Biochemist: Which surface does the binder cover on our target, an RNA-binding Zn ribbon-like protein from Catenuloplanes?

The target sequence, possibly one domain of the protein, is: MREKIPDGLALVAAFANTVDVEAGTDELADVDGLRRWLAAHGHDGPAGDAELAHVRDFRAALRDEIAAHHDQPATTPHRETATRHAEAASRHEAATQPGDGKASQPAAHHDGAAPAAQRDGAAPATQPGGDVRTGEQAGARARLNAHARGVPVRVALDLGGVRLEAAGASGVESLLGALLAELLLAERDGVWRRLKICDAETCREAFYDWSKNSSRRWCSMGVCGNRSKTRAYRVRRRES

The starting 80-residue minibinder is: MSEEELDERETELTIQMFELEEEIGDLDVDQEEFSRILSEFSYVQNNPDEMTSEERVERYEKILEKLQKVHAEGLEREAQ

The predicted pose of the binder on its target:
Amino acid sequence: MREKIPDGLALVAAFANTVDVEAGTDELADVDGLRRWLAAHGHDGPAGDAELAHVRDFRAALRDEIAAHHDQPATTPHRETATRHAEAASRHEAATQPGDGKASQPAAHHDGAAPAAQRDGAAPATQPGGDVRTGEQAGARARLNAHARGVPVRVALDLGGVRLEAAGASGVESLLGALLAELLLAERDGVWRRLKICDAETCREAFYDWSKNSSRRWCSMGVCGNRSKTRAYRVRRRES
Amino acid sequence: MSEEELDERETELTIQMFELEEEIGDLDVDQEEFSRILSEFSYVQNNPDEMTSEERVERYEKILEKLQKVHAEGLEREAQ
């Protein structure tokens, strides 16, 4: 798994990964962190405690939506669909990415409040064909929609083409609009369900499932809460 | 087995299962069966305190065996 997130989902994945469960860090732990993140991703603007709370709630709802993707069967051939989406996203990269490449992540660690415990969702030990996970997805989608309501997005037409872009006046509204535009295009192009949250509770990293059959549950870097054990095992094997 | 030996065995098993999951992900397989096996793996991984270390190893050994069968079936389909 050395997969990269497709360009058309890069902002959504970066935003979902602002919390790092394994490291115990959160880039959006406080207002200063939020402002730095907004600036780094081309959505600079003033932000206070109310904006921070809103963005963190949006992130939680978004992560829950992405986590529900494990229980949704893939309906379209991945290889062809992913290629089309990546090509389209590349042509409209400026609409979804910061314009100057200053989106680099400088710090691996941010001081912050302890993250809210996102407990394991489903207990899928019994799967009798009933669709309990459809109910959980509907709840996550409804929460995400409640946070999306009122976030302006618009169609832009110019010589560069036709695209969706954020229409909000504030840095947070601009960010949320860009996230929703990415989501819409990814869902339209059939790649949204391949963005997933690692199923190991000690990891929970957002990753993209490039597998042919859309069946992955763990990020490749996540041999996941076992990373240190895996490294030690491989070292012992080489030394034996 | 000592607890240390059980921990090492569990690590070996989970590494093998993750490697198979990655390989099977690119094969044409029975998706419903594969999904059920992965759900069982995920459950054991995320609920370690519901069983002893010996029970987890035994569960992982059975899960690995199921994955190996799905893997072999997928390789066989690809060869055709």

Structural biologist: It covers loops bearing the target's Asp199, Glu201 and Lys212 through Trp218, and extends toward Arg234. That surface mixes charges, backbone groups and aromatic rings, and the binder meets it with its first two helices and the loop between them. Every structure and every shift in binding here is computed, not measured.

Biochemist: The start is our working design. What about changing its Thr11 to Asn, Leu27 to Tyr, Leu38 to Phe and Phe41 to Ile?

Structural biologist: Thr11 grazes the target's Lys229 and Tyr233, and Leu27's backbone hydrogen-bonds to Asn213. Leu38 rests against target Arg217 and Trp218, and Phe41 against Trp218. Predicted affinity decreases sharply, and no reliable binding arrangement emerges. Exchanging aromatic and aliphatic shapes may spoil the fit around Trp218.

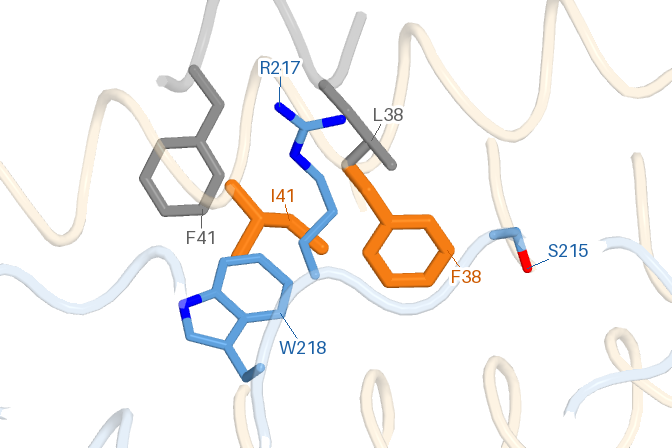
Leu38 to Phe and Phe41 to Ile, with old side chains gray, new ones orange, and target Arg217 and Trp218 blue. In every panel, a dashed line is a polar contact in that particular model; the discussion ignores those that don't recur across predictions.

Biochemist: And Glu21 to Arg, Glu22 to Pro, Leu27 to Arg and Gln45 to Asn?

Structural biologist: Glu21 lies against target Arg216 and Trp218 and hydrogen-bonds to Arg217's backbone. Glu22 has no lasting contact, while Leu27 bonds to target Asn213 and Gln45 to Trp218. The predicted loss is large. The binder's placement becomes uncertain, perhaps because proline disrupts the first helix and the arginines face an already positive surface.

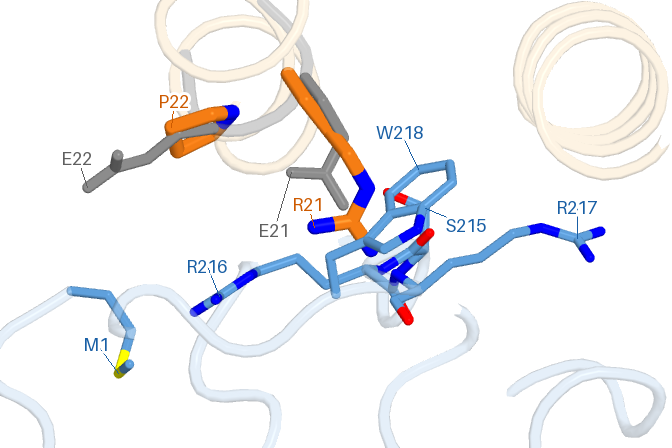
Glu21 to Arg and Glu22 to Pro, overlaid on the earlier pose near target Arg216, Arg217 and Trp218.

Biochemist: How about Glu8 to Gly, Leu27 to Ile, Phe34 to Lys and Leu38 to Tyr?

Structural biologist: Glu8 brushes target Arg236, Leu27 bonds to Asn213, Phe34 covers Ser215, and Leu38 meets Arg217 and Trp218. This design is much less likely to bind, by the model. Its contacts are unresolved, but glycine may loosen the helix, and lysine and tyrosine add polarity to a hydrophobic patch.

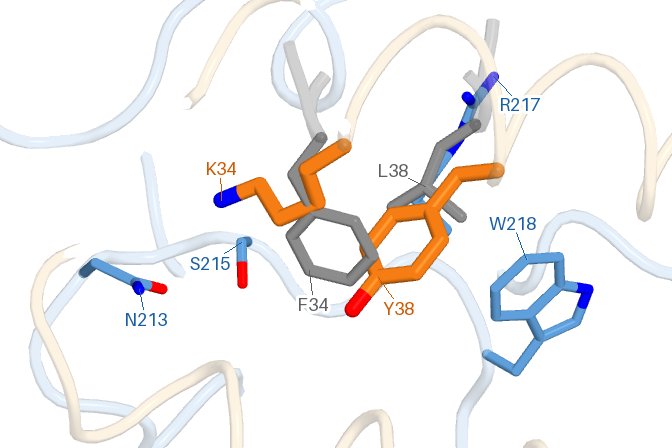
Leu38 to Tyr and Phe34 to Lys near target Ser215, Arg217 and Trp218.

Biochemist: What follows from Glu8 to Val, Ile15 to Thr, Leu38 to Ala and Phe41 to Tyr?

Structural biologist: Glu8 skims target Arg236, Ile15 sits against Thr230 and Tyr233, and binder Leu38 and Phe41 share Trp218. The predicted effect is strongly negative, with no dependable pose. Alanine and threonine probably leave too little nonpolar surface to bury.

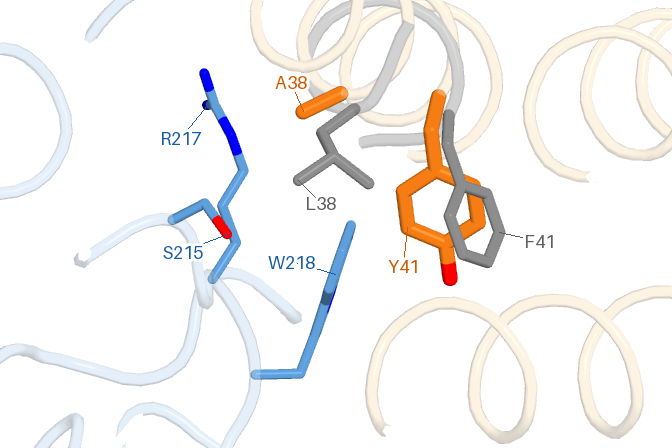
Leu38 to Ala and Phe41 to Tyr, overlaid on the earlier pose near target Arg217 and Trp218.

Biochemist: And Thr11 to Ile, Glu22 to Ile, Asp26 to Ala and Ser39 to Asn?

Structural biologist: Thr11 touches the target lightly and Glu22 has no regular partner. Asp26 hydrogen-bonds to target Lys212's backbone, and Ser39 to Arg217. Predicted affinity decreases greatly. The binder cannot be placed with confidence, but alanine lacks aspartate's hydrogen-bonding group, which may contribute.

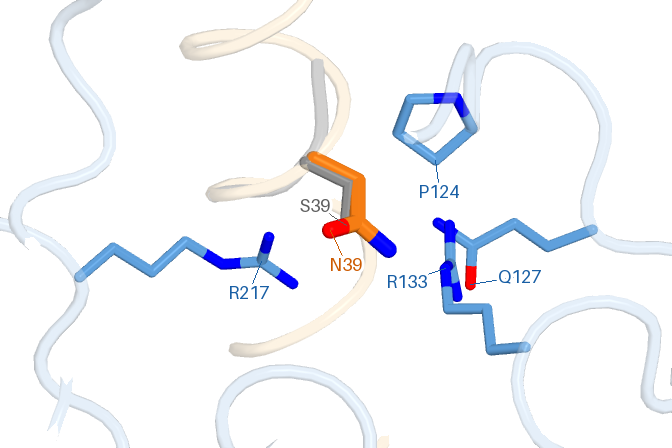
Ser39 to Asn, overlaid on the earlier pose near target Arg133 and Arg217.

Biochemist: What about Glu12 to Asp, Glu19 to Gln, Leu38 to Ile and Phe41 to Trp?

Structural biologist: Glu12 leans on target Tyr233, Glu19 forms a salt bridge with Arg234, and the other two contact Trp218. There is a large predicted loss and no trustworthy pose. Even related side chains differ: glutamine lacks the charge, while isoleucine's branching and tryptophan's bulk may fit poorly.

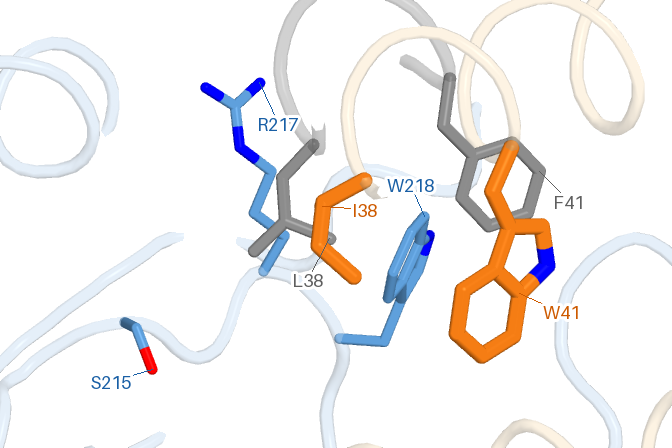
Leu38 to Ile and Phe41 to Trp beside target Arg217 and Trp218.

Biochemist: How do Ile15 to Ala, Gln31 to Asn, Ser35 to Thr and Leu38 to Ile fare?

Structural biologist: Ile15 meets target Thr230 and Tyr233, and Gln31 meets Asn213. Ser35 hydrogen-bonds to target Arg217, which Leu38 also touches. By the model, binding is far less likely. The geometry is unclear, though shorter side chains may leave gaps, and branching near the backbone may crowd Arg217.

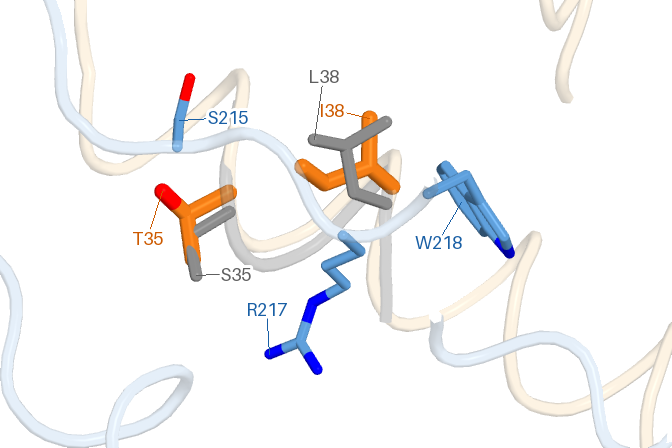
Leu38 to Ile and Ser35 to Thr beside target Ser215, Arg217 and Trp218.

Biochemist: And Glu21 to Ile, Gly25 to Ala, Gln31 to Glu and Ser35 to Leu?

Structural biologist: Glu21 and Ser35 hydrogen-bond to target Arg217, Gln31 rests on Asn213, and Gly25 pairs backbone to backbone with Lys212 and Asn213. Predicted affinity decreases. The binder sits differently: Ile21 meets target Trp218, Ala25 meets Lys229, Glu31 hydrogen-bonds to Asn226, and Leu35 touches Gly222 and Asn226. These contacts apparently do not compensate for the lost hydrogen bonds.

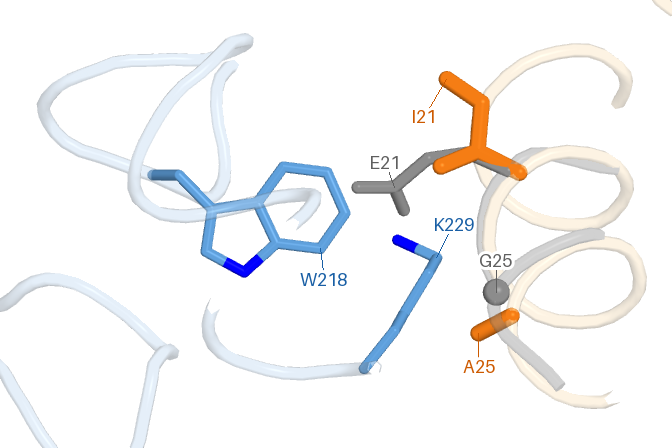
Glu21 to Ile and Gly25 to Ala near target Trp218 and Lys229, with the old binder overlaid on the new pose.

Biochemist: What about Thr14 to Ile, Phe34 to His, Ser39 to Asp and Gln45 to Phe?

Structural biologist: Thr14 has no stable contact, Phe34 covers target Ser215, and Ser39 and Gln45 hydrogen-bond to Arg217 and Trp218 respectively. Predicted affinity increases, making this the working design. Asp39 forms salt bridges with target Arg133 and Arg217, and Phe45 lies against Ala200 and Asn226. His34 only grazes Ser215, Ile14 has no steady partner, and binder Glu21 loses its contacts as the pose shifts. Charge pairing and aromatic packing are plausible reasons, though neither is isolated.

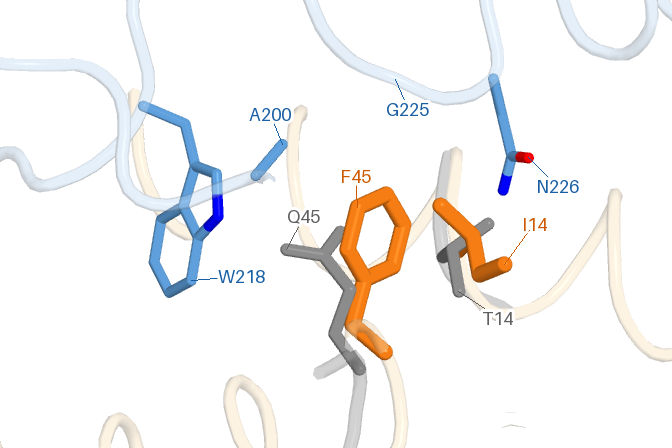
Gln45 to Phe and Thr14 to Ile, with target Ala200, Trp218 and Asn226.

Biochemist: From there, what of Phe18 to Tyr, Ser35 to Asn, Phe45 to Gln and Asn46 to Asp?

Structural biologist: Phe18 contacts target Trp218 and Met221, Ser35 bonds to Arg217, and Phe45 covers Ala200 and Asn226. Asn46 hydrogen-bonds to the backbones of target Asp199 and Glu201. The predicted effect is strongly negative, leaving no clear pose. Aspartate cannot donate those bonds and may repel both acids, and losing Phe45's ring could also matter.

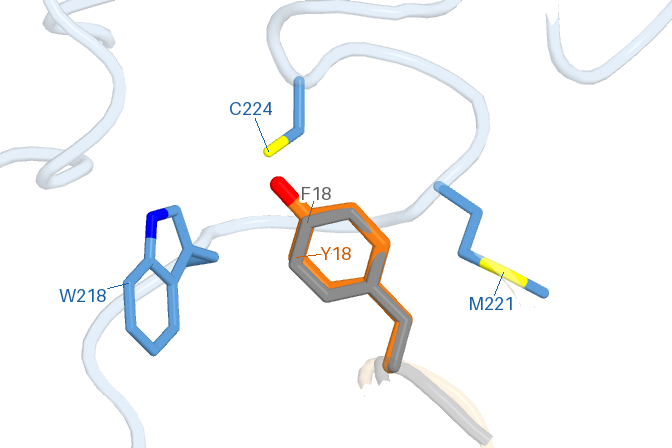
Phe18 to Tyr, overlaid on the earlier pose near target Trp218 and Met221.

Biochemist: And Glu12 to Tyr, Ile15 to Val, Gln31 to Asn and Asn46 to Gln?

Structural biologist: Glu12 and Ile15 share target Tyr233, Ile15 also meets Thr230, Gln31 brushes Asn213 and Ser215, and Asn46 holds the acidic loop. Predicted affinity decreases steeply. No placement is convincing, but glutamine may be too long to reproduce asparagine's hydrogen bonds.

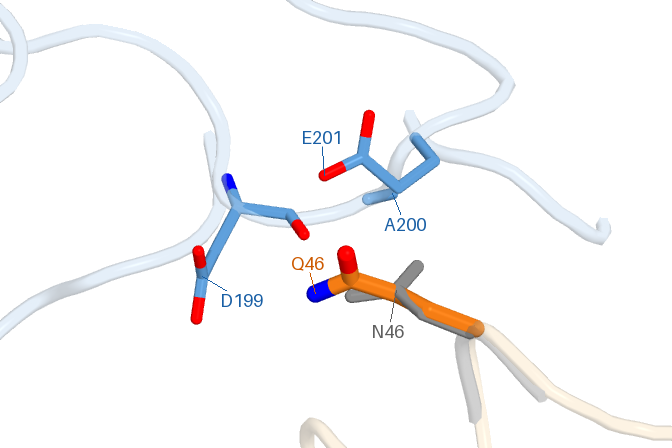
Asn46 to Gln, overlaid on the earlier pose near target Asp199, Ala200 and Glu201.

Biochemist: How about Glu21 to Val, Ser35 to Asn, Ala72 to Gln and Glu78 to Ala?

Structural biologist: Only Ser35 has a consistent partner, target Arg217. The result is a predicted gain, and this becomes the working design. Asn35 keeps the hydrogen bonds to Arg217, Val21 brushes Trp218, and Gln72 and Ala78, in the third helix, make no lasting contact. The pose shifts, so binder Gln31 settles against Asn213 while Asp39 loses its bridge to Arg133. These contacts do not clearly explain the gain.

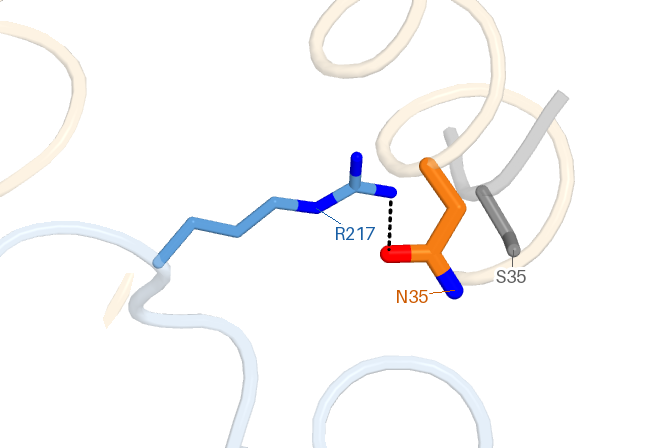
Ser35 to Asn beside target Arg217.

Biochemist: What about Glu3 to Gln, Glu8 to Lys, Leu38 to Phe and Arg56 to Met?

Structural biologist: Of these, only Leu38 steadily engages the target, at Arg217 and Trp218. The design is less likely to bind, by the model. Phe38 additionally reaches target Ser215, Met56 meets Arg231, and binder Asp7 and Glu10 reach Thr230, but Gln31 loses its packing and hydrogen bond with Asn213. The larger ring may nudge the binder away from that residue.

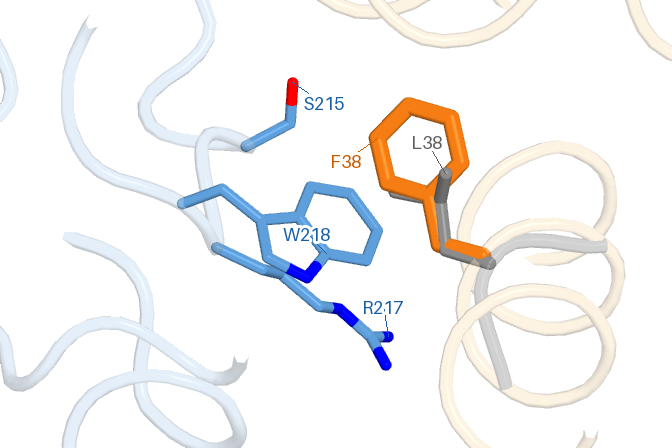
Leu38 to Phe near target Ser215, Arg217 and Trp218, with the old binder overlaid on the new pose.

Biochemist: And Phe18 to Met, Val21 to Ile, Gln31 to Glu and Ser53 to Asp?

Structural biologist: Phe18 rests on target Trp218, Val21 grazes it, Gln31 bonds to Asn213's backbone, and Ser53 lacks a steady partner. A large predicted loss follows. Met18 and Glu31 disengage, while Ile21 still brushes Trp218. New salt bridges, from binder Asp53 to Arg238 and Glu10 to Arg234, seem unable to compensate, and binder Arg56 comes close to the like-charged Arg234.

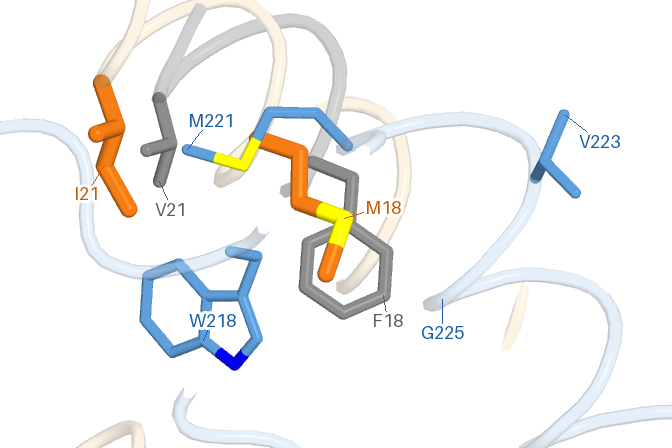
Phe18 to Met and Val21 to Ile near target Trp218, Met221 and Val223.

Biochemist: What comes of Glu8 to Phe, Ile15 to Asp, Asn35 to Tyr and Asn46 to His?

Structural biologist: Glu8 has no regular contact, Ile15 now lies against target Arg227, Asn35 bonds to Arg217, and Asn46 to the acidic loop. Predicted affinity decreases sharply, with no reliable arrangement. Rings may be too bulky to replace the asparagines' hydrogen bonds.

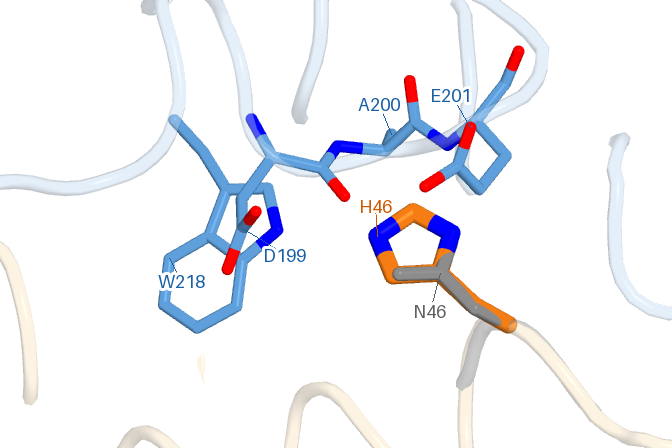
Asn46 to His, overlaid on the earlier pose near target Asp199 and Glu201.

Biochemist: And Ile14 to Thr, Asp26 to Glu, His34 to Phe and Asn35 to Ser?

Structural biologist: Ile14 now contacts target Thr230, Asp26 bonds to and leans on Lys212, His34 skims Ser215, and Asn35 holds Arg217. The predicted effect is strongly negative. Glu26 and Ser35 retain the hydrogen bonds and Phe34 covers Ser215, but Thr14 disengages, Glu26 no longer packs against Lys212, and binder Gln31 loses its bond to Asn213. Those losses may add up.

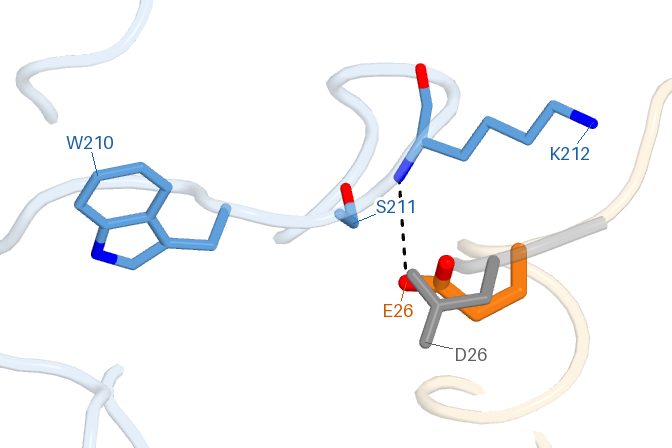
Asp26 to Glu beside target Trp210, Ser211 and Lys212.

Biochemist: How about Ile14 to Thr, Ile15 to Ser, Val21 to Ile and Asn46 to Lys?

Structural biologist: The isoleucines touch target Thr230 and Arg227, Val21 brushes Trp218, and Asn46 bonds to the acidic loop's backbone. There is a predicted loss. Lys46 forms salt bridges with target Asp199 and Glu201, Thr14 meets Lys229, and Ile21 meets Met221, but Ser15 has no steady contact and Phe45 leaves Ala200. Charge pairing seems not to repay the lost packing and backbone bonds.

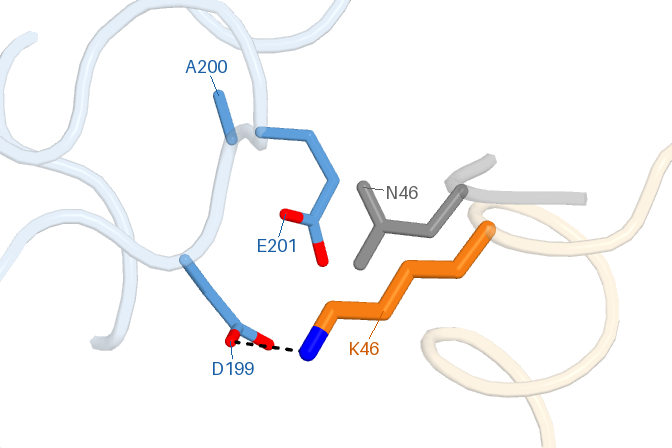
Asn46 to Lys beside target Asp199, Ala200 and Glu201.

Biochemist: And Phe18 to Leu, Gly25 to Leu, Asp26 to Gln and Asn46 to His?

Structural biologist: Phe18 contacts target Trp218, Gly25 and Asp26 hydrogen-bond to the Lys212 loop, and Asn46 to the acidic loop. Binding is much less likely, by the model, and the pose is uncertain. Leucine may obstruct the close backbone approach that glycine allows.

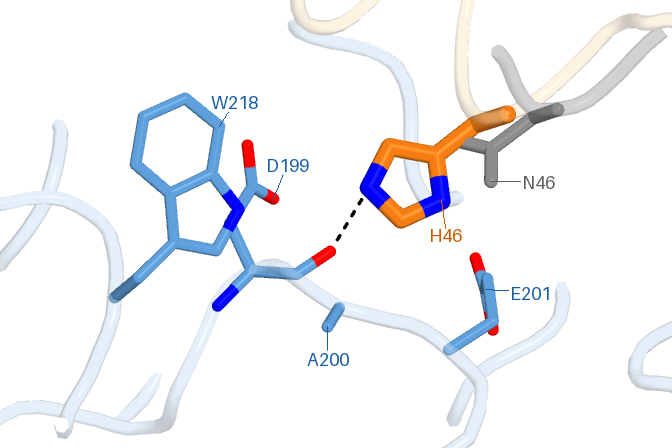
Asn46 to His near target Asp199, Glu201 and Trp218.

Biochemist: Which design is best overall?

Structural biologist: The one carrying Thr14 to Ile, Glu21 to Val, Phe34 to His, Ser35 to Asn, Ser39 to Asp, Gln45 to Phe, Ala72 to Gln and Glu78 to Ala. It shows a large predicted gain over the start, with a confidently modelled interface.

Its sequence is: MSEEELDERETELIIQMFELVEEIGDLDVDQEEHNRILDEFSYVFNNPDEMTSEERVERYEKILEKLQKVHQEGLERAAQ

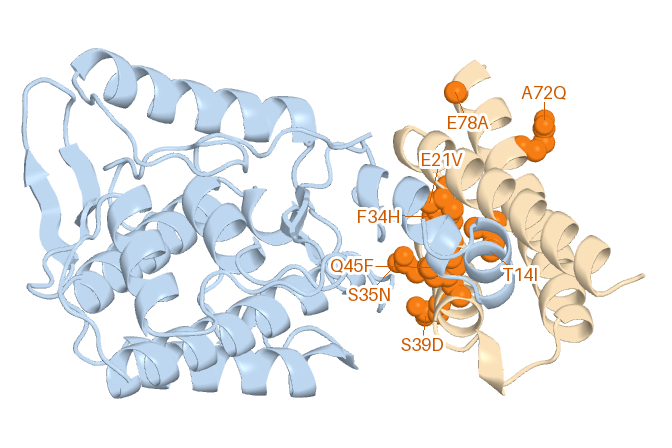
The whole final complex, with the target pale blue, the binder pale orange and side chains that differ from the start as orange spheres.

Biochemist: So what does this target want from a binder?

Structural biologist: Because the changes come in groups, each position's role is an inference. The predictions favor a hydrophobic patch of binder Phe18, Leu38 and Phe41 around target Trp218, supported by Phe45 against Ala200 and by Ile14 and Ile15 against Thr230 and Arg227. For target Arg217, they favor hydrogen bonding from Asn35 and a negative charge from Asp39.

They also favor close hydrogen bonding to the target's loops. Binder Gly25, its neighboring backbone, Asp26 and Gln31 hold Lys212 and Asn213, while the compact, polar Ser42 and Asn46 engage the loop bearing Asp199 and Glu201. The predictions argue against reshaping binder Leu38, shrinking Ile15, enlarging Gly25, replacing Phe18 or Asn46, and trading those backbone bonds for extra salt bridges.